User: Which surface of the target, a bacterial TIGR04540 family protein, does this antibody Fv cover?

Target: MNILKNPTTVKLLAAQLILACDAYISMKISEKQFKDLIFHYASYHGTKLFSHNGINPTVINRIGKKRLELVNIMLQGFQYKL

Starting antibody: VH: QVQLQESGPGLVKPSETLSLTCTVSGFSISGYHWHWVRQAPGKGLEWLGVIHVNFGTEYNTPFTSRLTISVDTSKNQFSLKLSSVTAADTAVYYCARIEDLTFAHWGQGTLVTVSS VL: EIVLTQSPDFQSVTPKEKVTITCRASQSVNSRLHWYQQKPDQSPKLLIKHATTLQSGIPSRFSGSGSGTDFTLTINSLEAEDAATYYCQQSGDLPLTFGQGTKLEIK

Here is the predicted structure of the unmutated complex.
């Protein structure tokens, strides 16, 4: 599976989130692998993943509502740095 | 930690619908995969299908026309309905959770007998 | 669909002997092959995950090996409580499938 760990743009991050969600849904990656990747993006790519009021609207628009719900579930327990 | 418990009628008449519910404790069902597996008496394990709460279901090929897996997130439950049952559907039915691509968590199992 | 074929179907074994159970997949599952123990009237219990990794709480006399299509479960010194049916299961592709099972009895 070829998901970029360190995407350089918001657009590229959103594309990786689509790939990661779809791989998890089809059970190609485990829950742990998926959660670890989401936490990595939140930790090291937070300026791309988040805006001041939650998930970046550009990410939301690109990945869609159902994948957004999945990303939010995986982020449970992650502390946003304000 | 996570606990699963099957419930439902133990006896179902031929041609009717088998209906079971799995109650999940200690873990939220939203955003995860939930499975049904069965075992006919004296036989091996047979995977029936899976539901991902947000994205729908995948069924084993023999069951695509008869099997429905659904969820009730408010009760933290997922359910199985198998229509048009015959004696061949007599089995112990297990609900199960995948963790790290493995069935680490199983319900206790419930025997459903299909008999007139 | 990936078919898993176990061997043997049945084995009667003297305590303290080494037991080997094999599982062959009809196509490669890489390391996504798992082993379960099932005693009468009980749910299956995960023993080995990802071909070789012992599940927490499982005695060290159990081990797994293999990759691709050929896999082995080994019980190095059989105990009386190991009398059970053993299943392999693959998670390499949907539908998820189980081997037909291997029943072990104690002599």
């Amino acid at each position: 599976m070829n998901i970029l760990k360190n995407p350089t743009t918001v657009k590229l991050l959103a594309a990786q989130l689509i790939l990661a969600c779809d791989a998890y849904i089809s059970m190609k990656i485990s829950e742990k692998q998926f959660k670890d990747l989401i936490f990595h993006y939140a930790s090291y790519h937070g300026t791309k993943l988040f805006s001041h009021n939650g998930i970046n609207p550009t990410v939301i628009n690109r990945i869609g509502k159902k994948r957004l719900e999945l990303v939010n579930i995986m982020l449970q327990g992650f502390q946003y740095k304000l | 930690q996570v606990q699963l418990q099957e419930s439902g009628p133990g006896l179902v008449k031929p041609s009717e619908t088998l209906s079971l519910t799995c109650t999940v404790s200690g873990f939220s069902i939203s955003g995860y995969h939930w499975h049904w597996v069965r075992q006919a008496p004296g036989k091996g394990l047979e995977w029936l299908g899976v539901i991902h709460v947000n994205f729908g279901t995948e069924y084993n090929t023999p069951f695509t026309s008869r099997l429905t897996i659904s969820v009730d997130t408010s009760k933290n439950q997922f359910s199985l309905k198998l229509s048009s049952v015959t004696a061949a559907d007599t089995a112990v039915y297990y609900c199960a959770r995948i963790e790290d691509l493995t069935f680490a968590h199983w319900g206790q199992g419930t025997l459903v007998t299909v008999s007139s | 669909e990936i078919v898993l074929t176990q061997s043997p179907d049945f084995q009667s074994v003297t305590p303290k002997e080494k037991v080997t159970i094999t599982c062959r997949a009809s196509q490669s599952v890489n390391s996504r092959l798992h082993w379960y123990q099932q005693k009468p009237d009980q749910s299956p219990k995960l023993l080995i995950k990802h071909a070789t990794t012992l599940q927490s709480g499982i005695p060290s006399r159990f081990s797994g090996s293999g990759s691709g299509t050929d896999f082995t479960l080994t019980i190095n010194s059989l105990e009386a409580e190991d009398a059970a049916t053993y299943y392999c299961q693959q998670s390499g592709d949907l539908p998820l499938t189980f081997g037909q099972g291997t029943k072990l009895e104690i002599k």

Expert: It covers the target's stretch from Tyr24 to Glu31, including a loop carrying Met27, Lys28 and Ser30, and a helical face from Lys66 to Met74. All structures and binding effects here come from computation, not measurement. Antibody residues are marked heavy or light and numbered sequentially along each chain.

Heavy Gly31 and His33 hydrogen-bond to target Tyr24, while heavy His33, heavy His35 and light Leu94 surround target Met27. Heavy Arg97 forms a salt bridge with target Glu31, and light Arg32 and Asp93 hold target Lys28. Heavy Phe55 lies against the helical face.

User: What happens with heavy Tyr32 to Arg, Val53 to Leu and Ile98 to Ala?

Expert: Predicted affinity falls relative to the parent, meaning the best design so far. In the parent, heavy Tyr32 rests against target Glu31, Ile73 and Met74, heavy Ile98 grazes target Glu31, and heavy Val53 has no stable contact. The candidate cannot be placed reliably, so the cause is unclear.

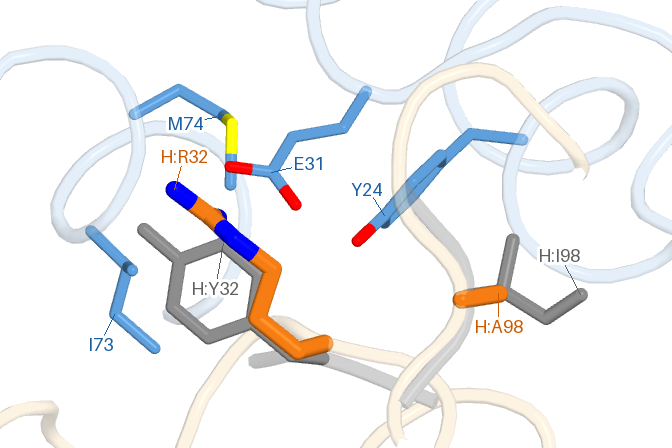
Heavy Tyr32 to Arg and Ile98 to Ala are overlaid on the parent's pose, old side chains gray and new orange, with target Tyr24, Glu31, Ile73 and Met74 blue. Only one of the repeated predictions is pictured each time, with dashes for its possible hydrogen bonds; the text follows the consensus of the predictions, so the two can differ.

User: How about heavy Phe27 to Met and Gly31 to Glu, with light Leu94 to Lys?

Expert: This is expected to be a weaker binder. In the parent, heavy Phe27 brushes target Glu31, heavy Gly31's backbone bonds to target Tyr24, and light Leu94 meets target Met27. No dependable pose emerges, though a charged lysine may suit that nonpolar methionine poorly.

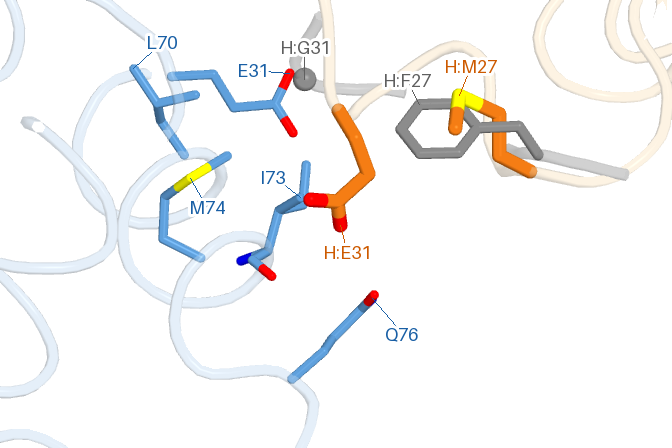
Heavy Gly31 to Glu and Phe27 to Met are overlaid on the parent's pose near target Glu31, Ile73 and Met74.

User: And heavy Asn54 to Asp with Asp100 to Leu?

Expert: The modelled interaction gets weaker. The parent's heavy Asn54 hydrogen-bonds to target Glu69, and heavy Asp100 skims target Ser30. The new contacts are uncertain, but aspartate could repel that glutamate.

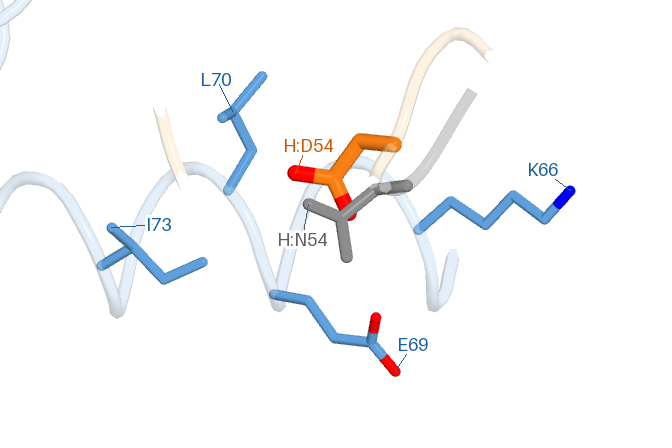
Heavy Asn54 to Asp is overlaid on the parent's pose near target Lys66 and Glu69.

User: What about heavy Phe55 to Lys, Ile98 to Leu and Asp100 to Tyr?

Expert: These are expected to hurt. Heavy Ile98 and Asp100 make only glancing contact, whereas heavy Phe55 nestles against target Ile25, Lys66, Arg67 and Leu70. Lysine would trade that ring for a positive charge near two others, a plausible cost, although the candidate's placement is unresolved.

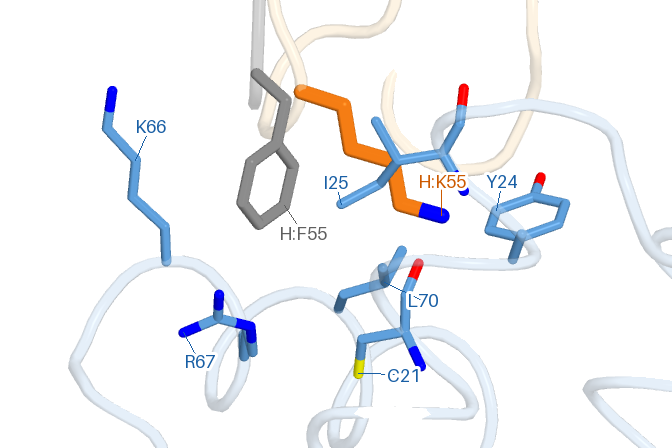
Heavy Phe55 to Lys is overlaid on the parent's pose among target Ile25, Lys66, Arg67 and Leu70.

User: How do heavy Gly31 to Ala and Phe55 to Tyr fare with light Leu96 to Ile?

Expert: Predicted affinity falls. They add a methyl where the heavy backbone bonds to target Tyr24, put a hydroxyl on the ring beside target Leu70, and reshape a faint contact with target Met27. Without a trustworthy pose, the loss stays unexplained.

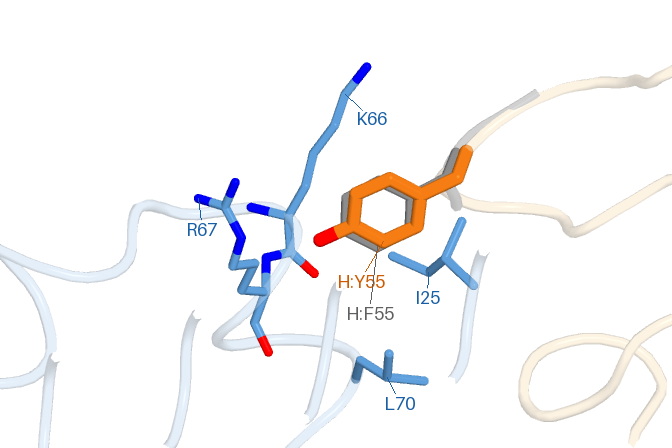
Heavy Phe55 to Tyr appears with target Ile25, Lys66, Arg67 and Leu70.

User: What about heavy Ser28 to Pro, Tyr32 to Arg and Asn54 to Gly?

Expert: Predicted affinity rises sharply, and this candidate becomes the parent. Heavy Arg32 gives up tyrosine's contacts with target Ile73 and Met74 but stays against target Glu31, adding a salt bridge. Heavy Gly54 loses the hydrogen bond to target Glu69 and just grazes target Lys66. Heavy position 28 has no lasting contact either way.

The charge pairing probably contributes, while proline and glycine may change the loops' preferred shapes. Arginine cannot take sole credit, especially as it also appears in the first candidate, which is predicted to be weaker.

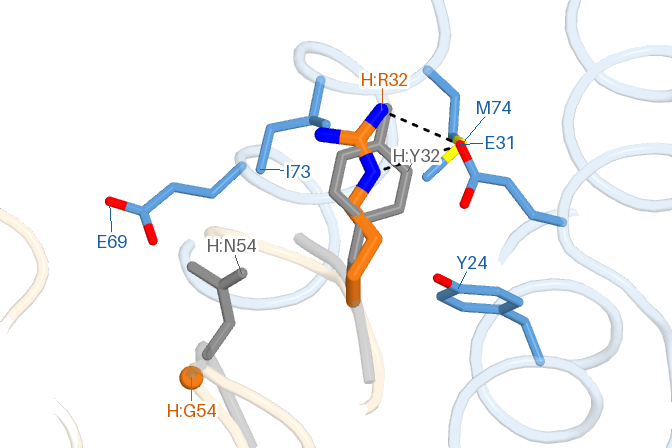
Heavy Tyr32 to Arg and Asn54 to Gly appear with target Glu31, Glu69, Ile73 and Met74.

User: And heavy Gly54 to Asp with Phe55 to Trp?

Expert: The modelled interaction gets much weaker. In the parent, heavy Gly54 brushes target Lys66 and heavy Phe55 fits against target Ile25, Lys66 and Leu70. The new arrangement is uncertain; the larger ring may not fit, or aspartate may repel target Glu69.

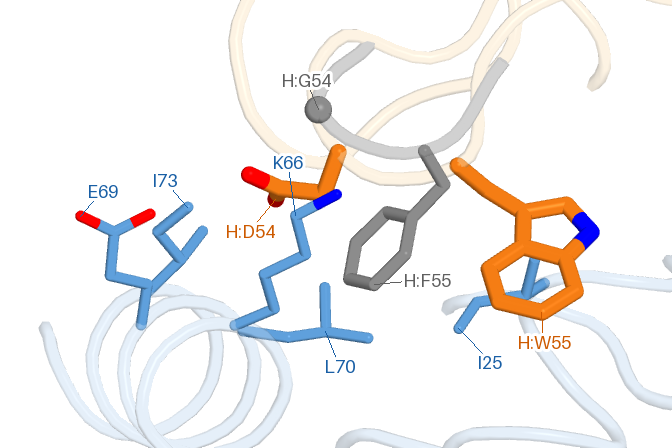
Heavy Phe55 to Trp and Gly54 to Asp are overlaid on the parent's pose near target Ile25, Lys66, Glu69 and Leu70.

User: What follows from heavy Arg32 to Tyr and Val53 to Ile, with light Ser31 to Asp?

Expert: A weaker binder is expected. Heavy Tyr32 regains target Ile73 and Met74 but cannot form the salt bridge to target Glu31. Elsewhere, heavy Ile98 picks up target Met27. The other replaced positions make no consistent contact, which suggests that the charge pair is worth more than the added packing.

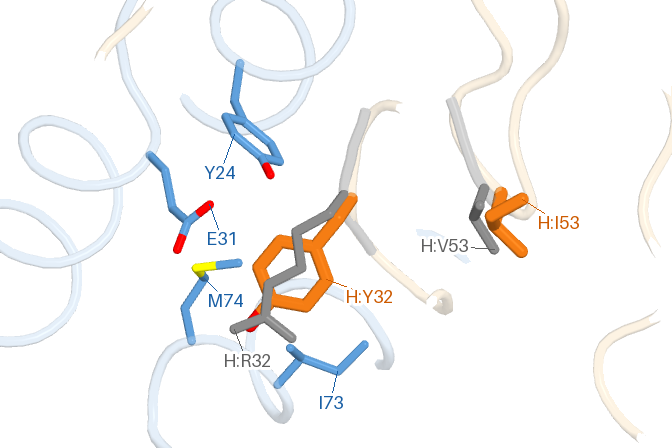
Heavy Arg32 to Tyr and Val53 to Ile appear with target Glu31, Ile73 and Met74.

User: How about heavy His52 to Asn and Leu101 to Ile?

Expert: Predicted affinity falls steeply. Heavy His52 hydrogen-bonds to the backbone of target Ile25 and leans on target Met27, while asparagine only skims target Tyr24 and Ile25. Heavy Val50 now meets target Met27, and heavy Ile101 keeps the contact with target Ser30. The looser fit at heavy position 52 seems the likelier cause.

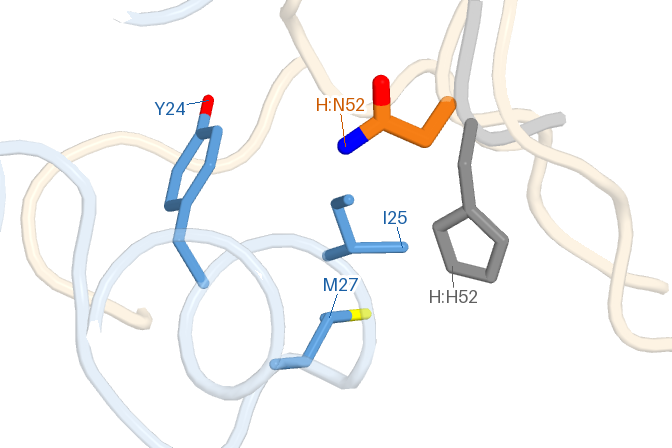
Heavy His52 to Asn appears with target Tyr24, Ile25 and Met27.

User: And heavy Phe27 to Tyr, His52 to Tyr and Asp100 to Glu?

Expert: Together they are expected to hurt greatly. Heavy Tyr27 gains a hydrogen bond and packing with target Glu31, and heavy Glu100 stays peripheral, near target Ser30 and Lys32. Heavy Tyr52 rests on target Ile25 but loses histidine's backbone bond and its contact with target Met27. That larger ring may be awkward here.

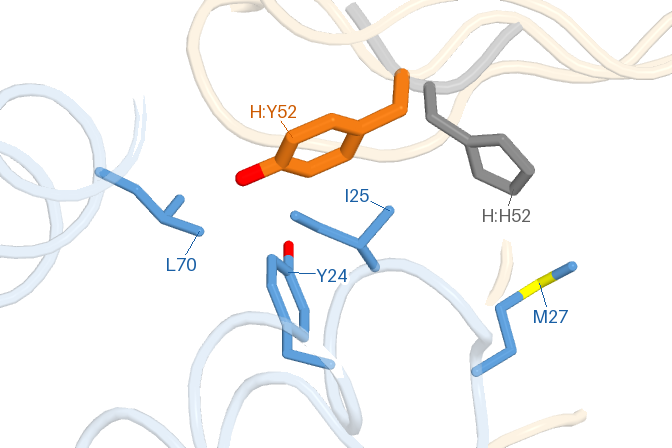
Heavy His52 to Tyr appears with target Tyr24, Ile25, Met27 and Leu70.

User: What happens with heavy His52 to Leu and light Asp93 to Asn?

Expert: The modelled interaction gets stronger, and both replacements pass into the new parent. Heavy Leu52 sits against target Ile25, giving up the backbone bond and target Met27, while heavy Phe55 loses contact with target Ile25. Light Asp93 no longer holds its starting salt bridge in the outgoing parent, and light Asn93 only brushes target Lys28.

Histidine's hydrogen bond therefore looks dispensable. Nonpolar leucine may match the target's isoleucine better, although neither replacement is seen alone.

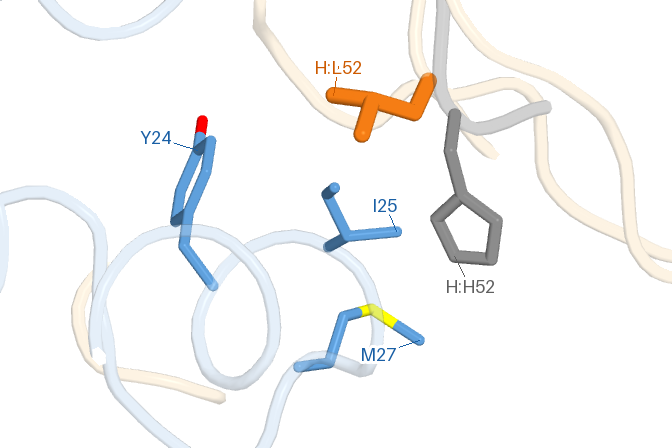
Heavy His52 to Leu appears with target Tyr24, Ile25 and Met27.

User: How do heavy Arg32 to His and light Gly92 to Pro fare?

Expert: This is expected to be a much weaker binder. Heavy His32 has a hydrogen bond to target Glu31 in place of the salt bridge. Light Pro92 reaches target Met27, but the bonds from light Gly92 and Arg32 to target Lys28 both vanish. Proline's rigid backbone may disturb that region.

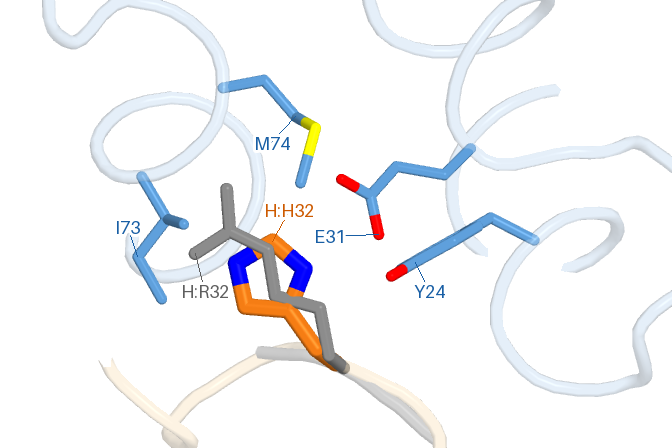
Heavy Arg32 to His appears with target Tyr24, Glu31, Ile73 and Met74.

User: What about heavy Arg32 to Thr and Asp100 to Lys?

Expert: Predicted affinity falls a long way. Short, neutral threonine cannot reproduce the salt bridge to target Glu31, and lysine reverses a charge beside target Ser30. Either could matter, but there is no reliable pose to judge from.

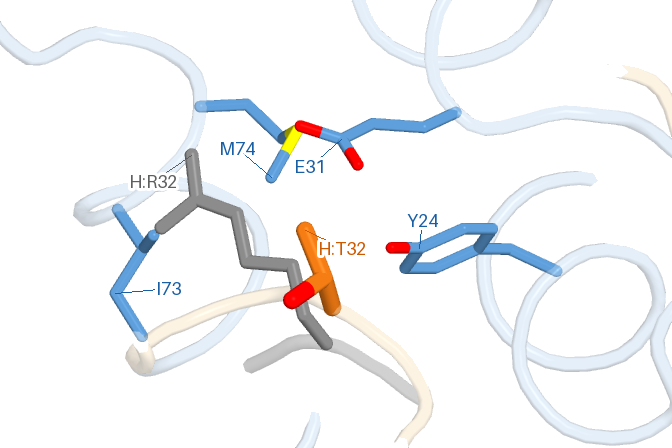
Heavy Arg32 to Thr appears with target Tyr24, Glu31, Ile73 and Met74.

User: And heavy Arg32 to Gly and Phe55 to His, with light Gly92 to Glu?

Expert: The modelled interaction gets far weaker. Heavy Gly32 scarcely reaches target Tyr24 and Glu31. Heavy His55 meets target Ile25 instead of Lys66, Glu69 and Leu70. Light Glu92 keeps the backbone bond to target Lys28, so the lost salt bridge and helix packing are the likelier costs.

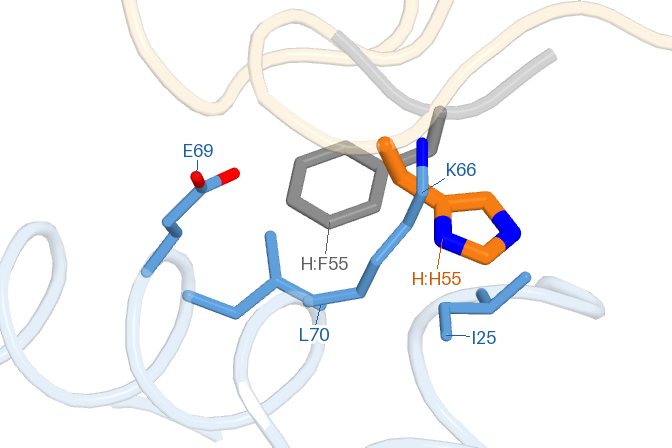
Heavy Phe55 to His appears with target Ile25, Lys66, Glu69 and Leu70.

User: What comes of heavy Leu52 to Tyr and light Arg32 to Tyr?

Expert: A far weaker binder is expected. Heavy Tyr52 still contacts target Ile25, now joined by heavy Phe55. Light Tyr32, however, only grazes target Lys28, where arginine both packs and bonds to the backbone, and light Gly92 loses its bond too. Releasing that lysine may explain the loss, as may tyrosine's bulk at heavy position 52.

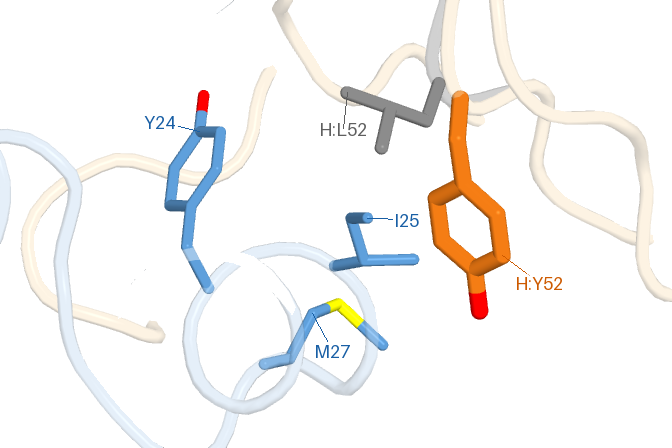
Heavy Leu52 to Tyr appears with target Tyr24, Ile25 and Met27.

User: How about heavy Arg32 to Gln and Asp100 to Leu?

Expert: Predicted affinity falls sharply. Heavy Gln32 hydrogen-bonds to target Glu31, and heavy Leu100 exchanges a slight touch on target Ser30 for packing against target Lys32. As with histidine, a neutral hydrogen bond seems a poor substitute for arginine's salt bridge.

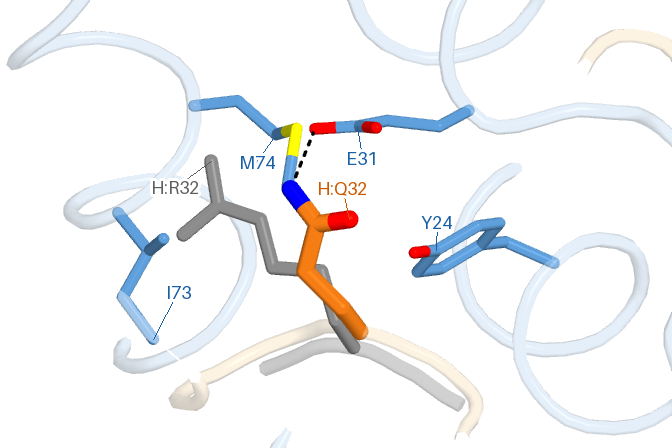
Heavy Arg32 to Gln appears with target Tyr24, Glu31, Ile73 and Met74.

User: And heavy Arg32 to Tyr and Leu52 to His, with light Gly92 to Glu?

Expert: The modelled interaction gets weaker. Heavy Tyr32 recovers target Ile73 and Met74 but loses the salt bridge. Heavy His52 regains target Met27 and the backbone bond to target Ile25, while heavy His33 loses its own bond there. Light Glu92 no longer bonds to target Lys28. The restored contacts apparently do not cover these losses.

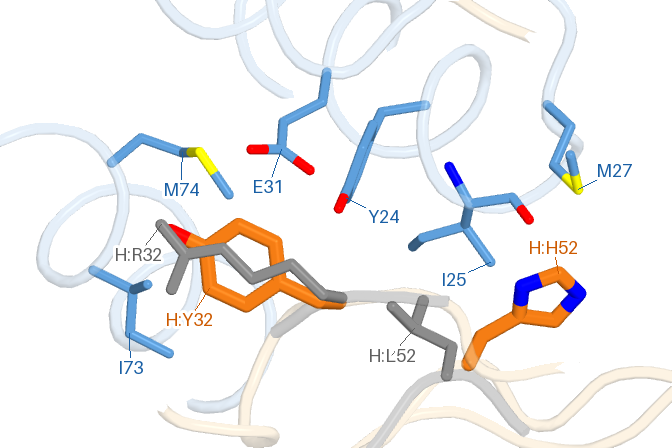
Heavy Arg32 to Tyr and Leu52 to His appear with target Ile25, Met27, Glu31, Ile73 and Met74.

User: What about heavy Gly31 to Phe and Arg32 to Val?

Expert: The pair is expected to hurt badly. Heavy Phe31 keeps the backbone bond to target Tyr24 and adds packing against target Ile73, but heavy Val32 hardly reaches target Tyr24 or Glu31. Extra nonpolar contact again seems unable to repay the missing salt bridge.

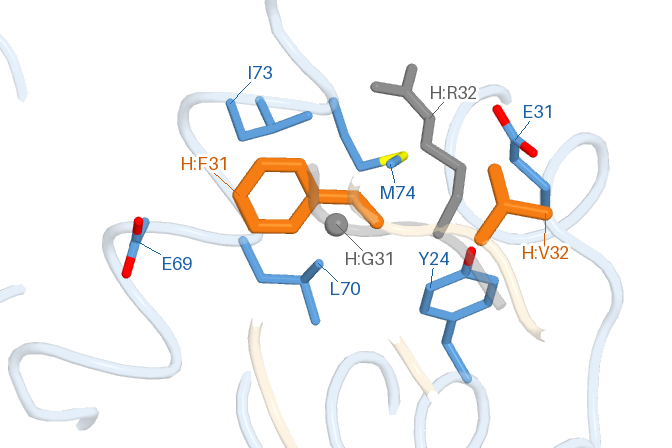
Heavy Gly31 to Phe and Arg32 to Val appear with target Tyr24, Glu31 and Ile73.

User: Which design comes out best?

Expert: It is the candidate carrying heavy Ser28 to Pro, Tyr32 to Arg, His52 to Leu and Asn54 to Gly, plus light Asp93 to Asn. It is expected to be a much stronger binder than the starting antibody, with moderate confidence in its modelled interface.

Final antibody: VH: QVQLQESGPGLVKPSETLSLTCTVSGFPISGRHWHWVRQAPGKGLEWLGVILVGFGTEYNTPFTSRLTISVDTSKNQFSLKLSSVTAADTAVYYCARIEDLTFAHWGQGTLVTVSS VL: EIVLTQSPDFQSVTPKEKVTITCRASQSVNSRLHWYQQKPDQSPKLLIKHATTLQSGIPSRFSGSGSGTDFTLTINSLEAEDAATYYCQQSGNLPLTFGQGTKLEIK

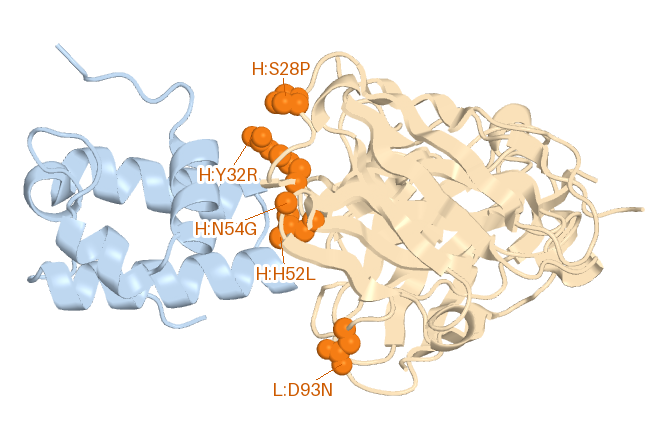
The whole final complex shows the target pale blue and the antibody pale orange, with side chains that differ from the start as orange spheres.

User: What does this target want from a binder?

Expert: Replacements come in groups, so each preference is an inference. The predictions most consistently favor long, positive arginine at heavy position 32, joining heavy Arg97 at target Glu31. They also favor medium-sized, nonpolar leucine at heavy position 52 against target Ile25, and phenylalanine at heavy position 55 against target Lys66, Glu69 and Leu70, with glycine just before it.

The favored design keeps hydrogen bonds from heavy Gly31 and His33 to target Tyr24, and from light Arg32 and Gly92 to target Lys28. Heavy His33, heavy His35 and light Leu94 enclose target Met27, and heavy Leu101 covers target Ser30.

On the heavy chain, the predictions argue against neutral residues at 32, asparagine or tyrosine at 52, aspartate at 54, and charged, more polar or larger side chains at 55. On the light chain, they disfavor tyrosine at 32 and proline at 92, both of which accompany a looser modelled hold on target Lys28.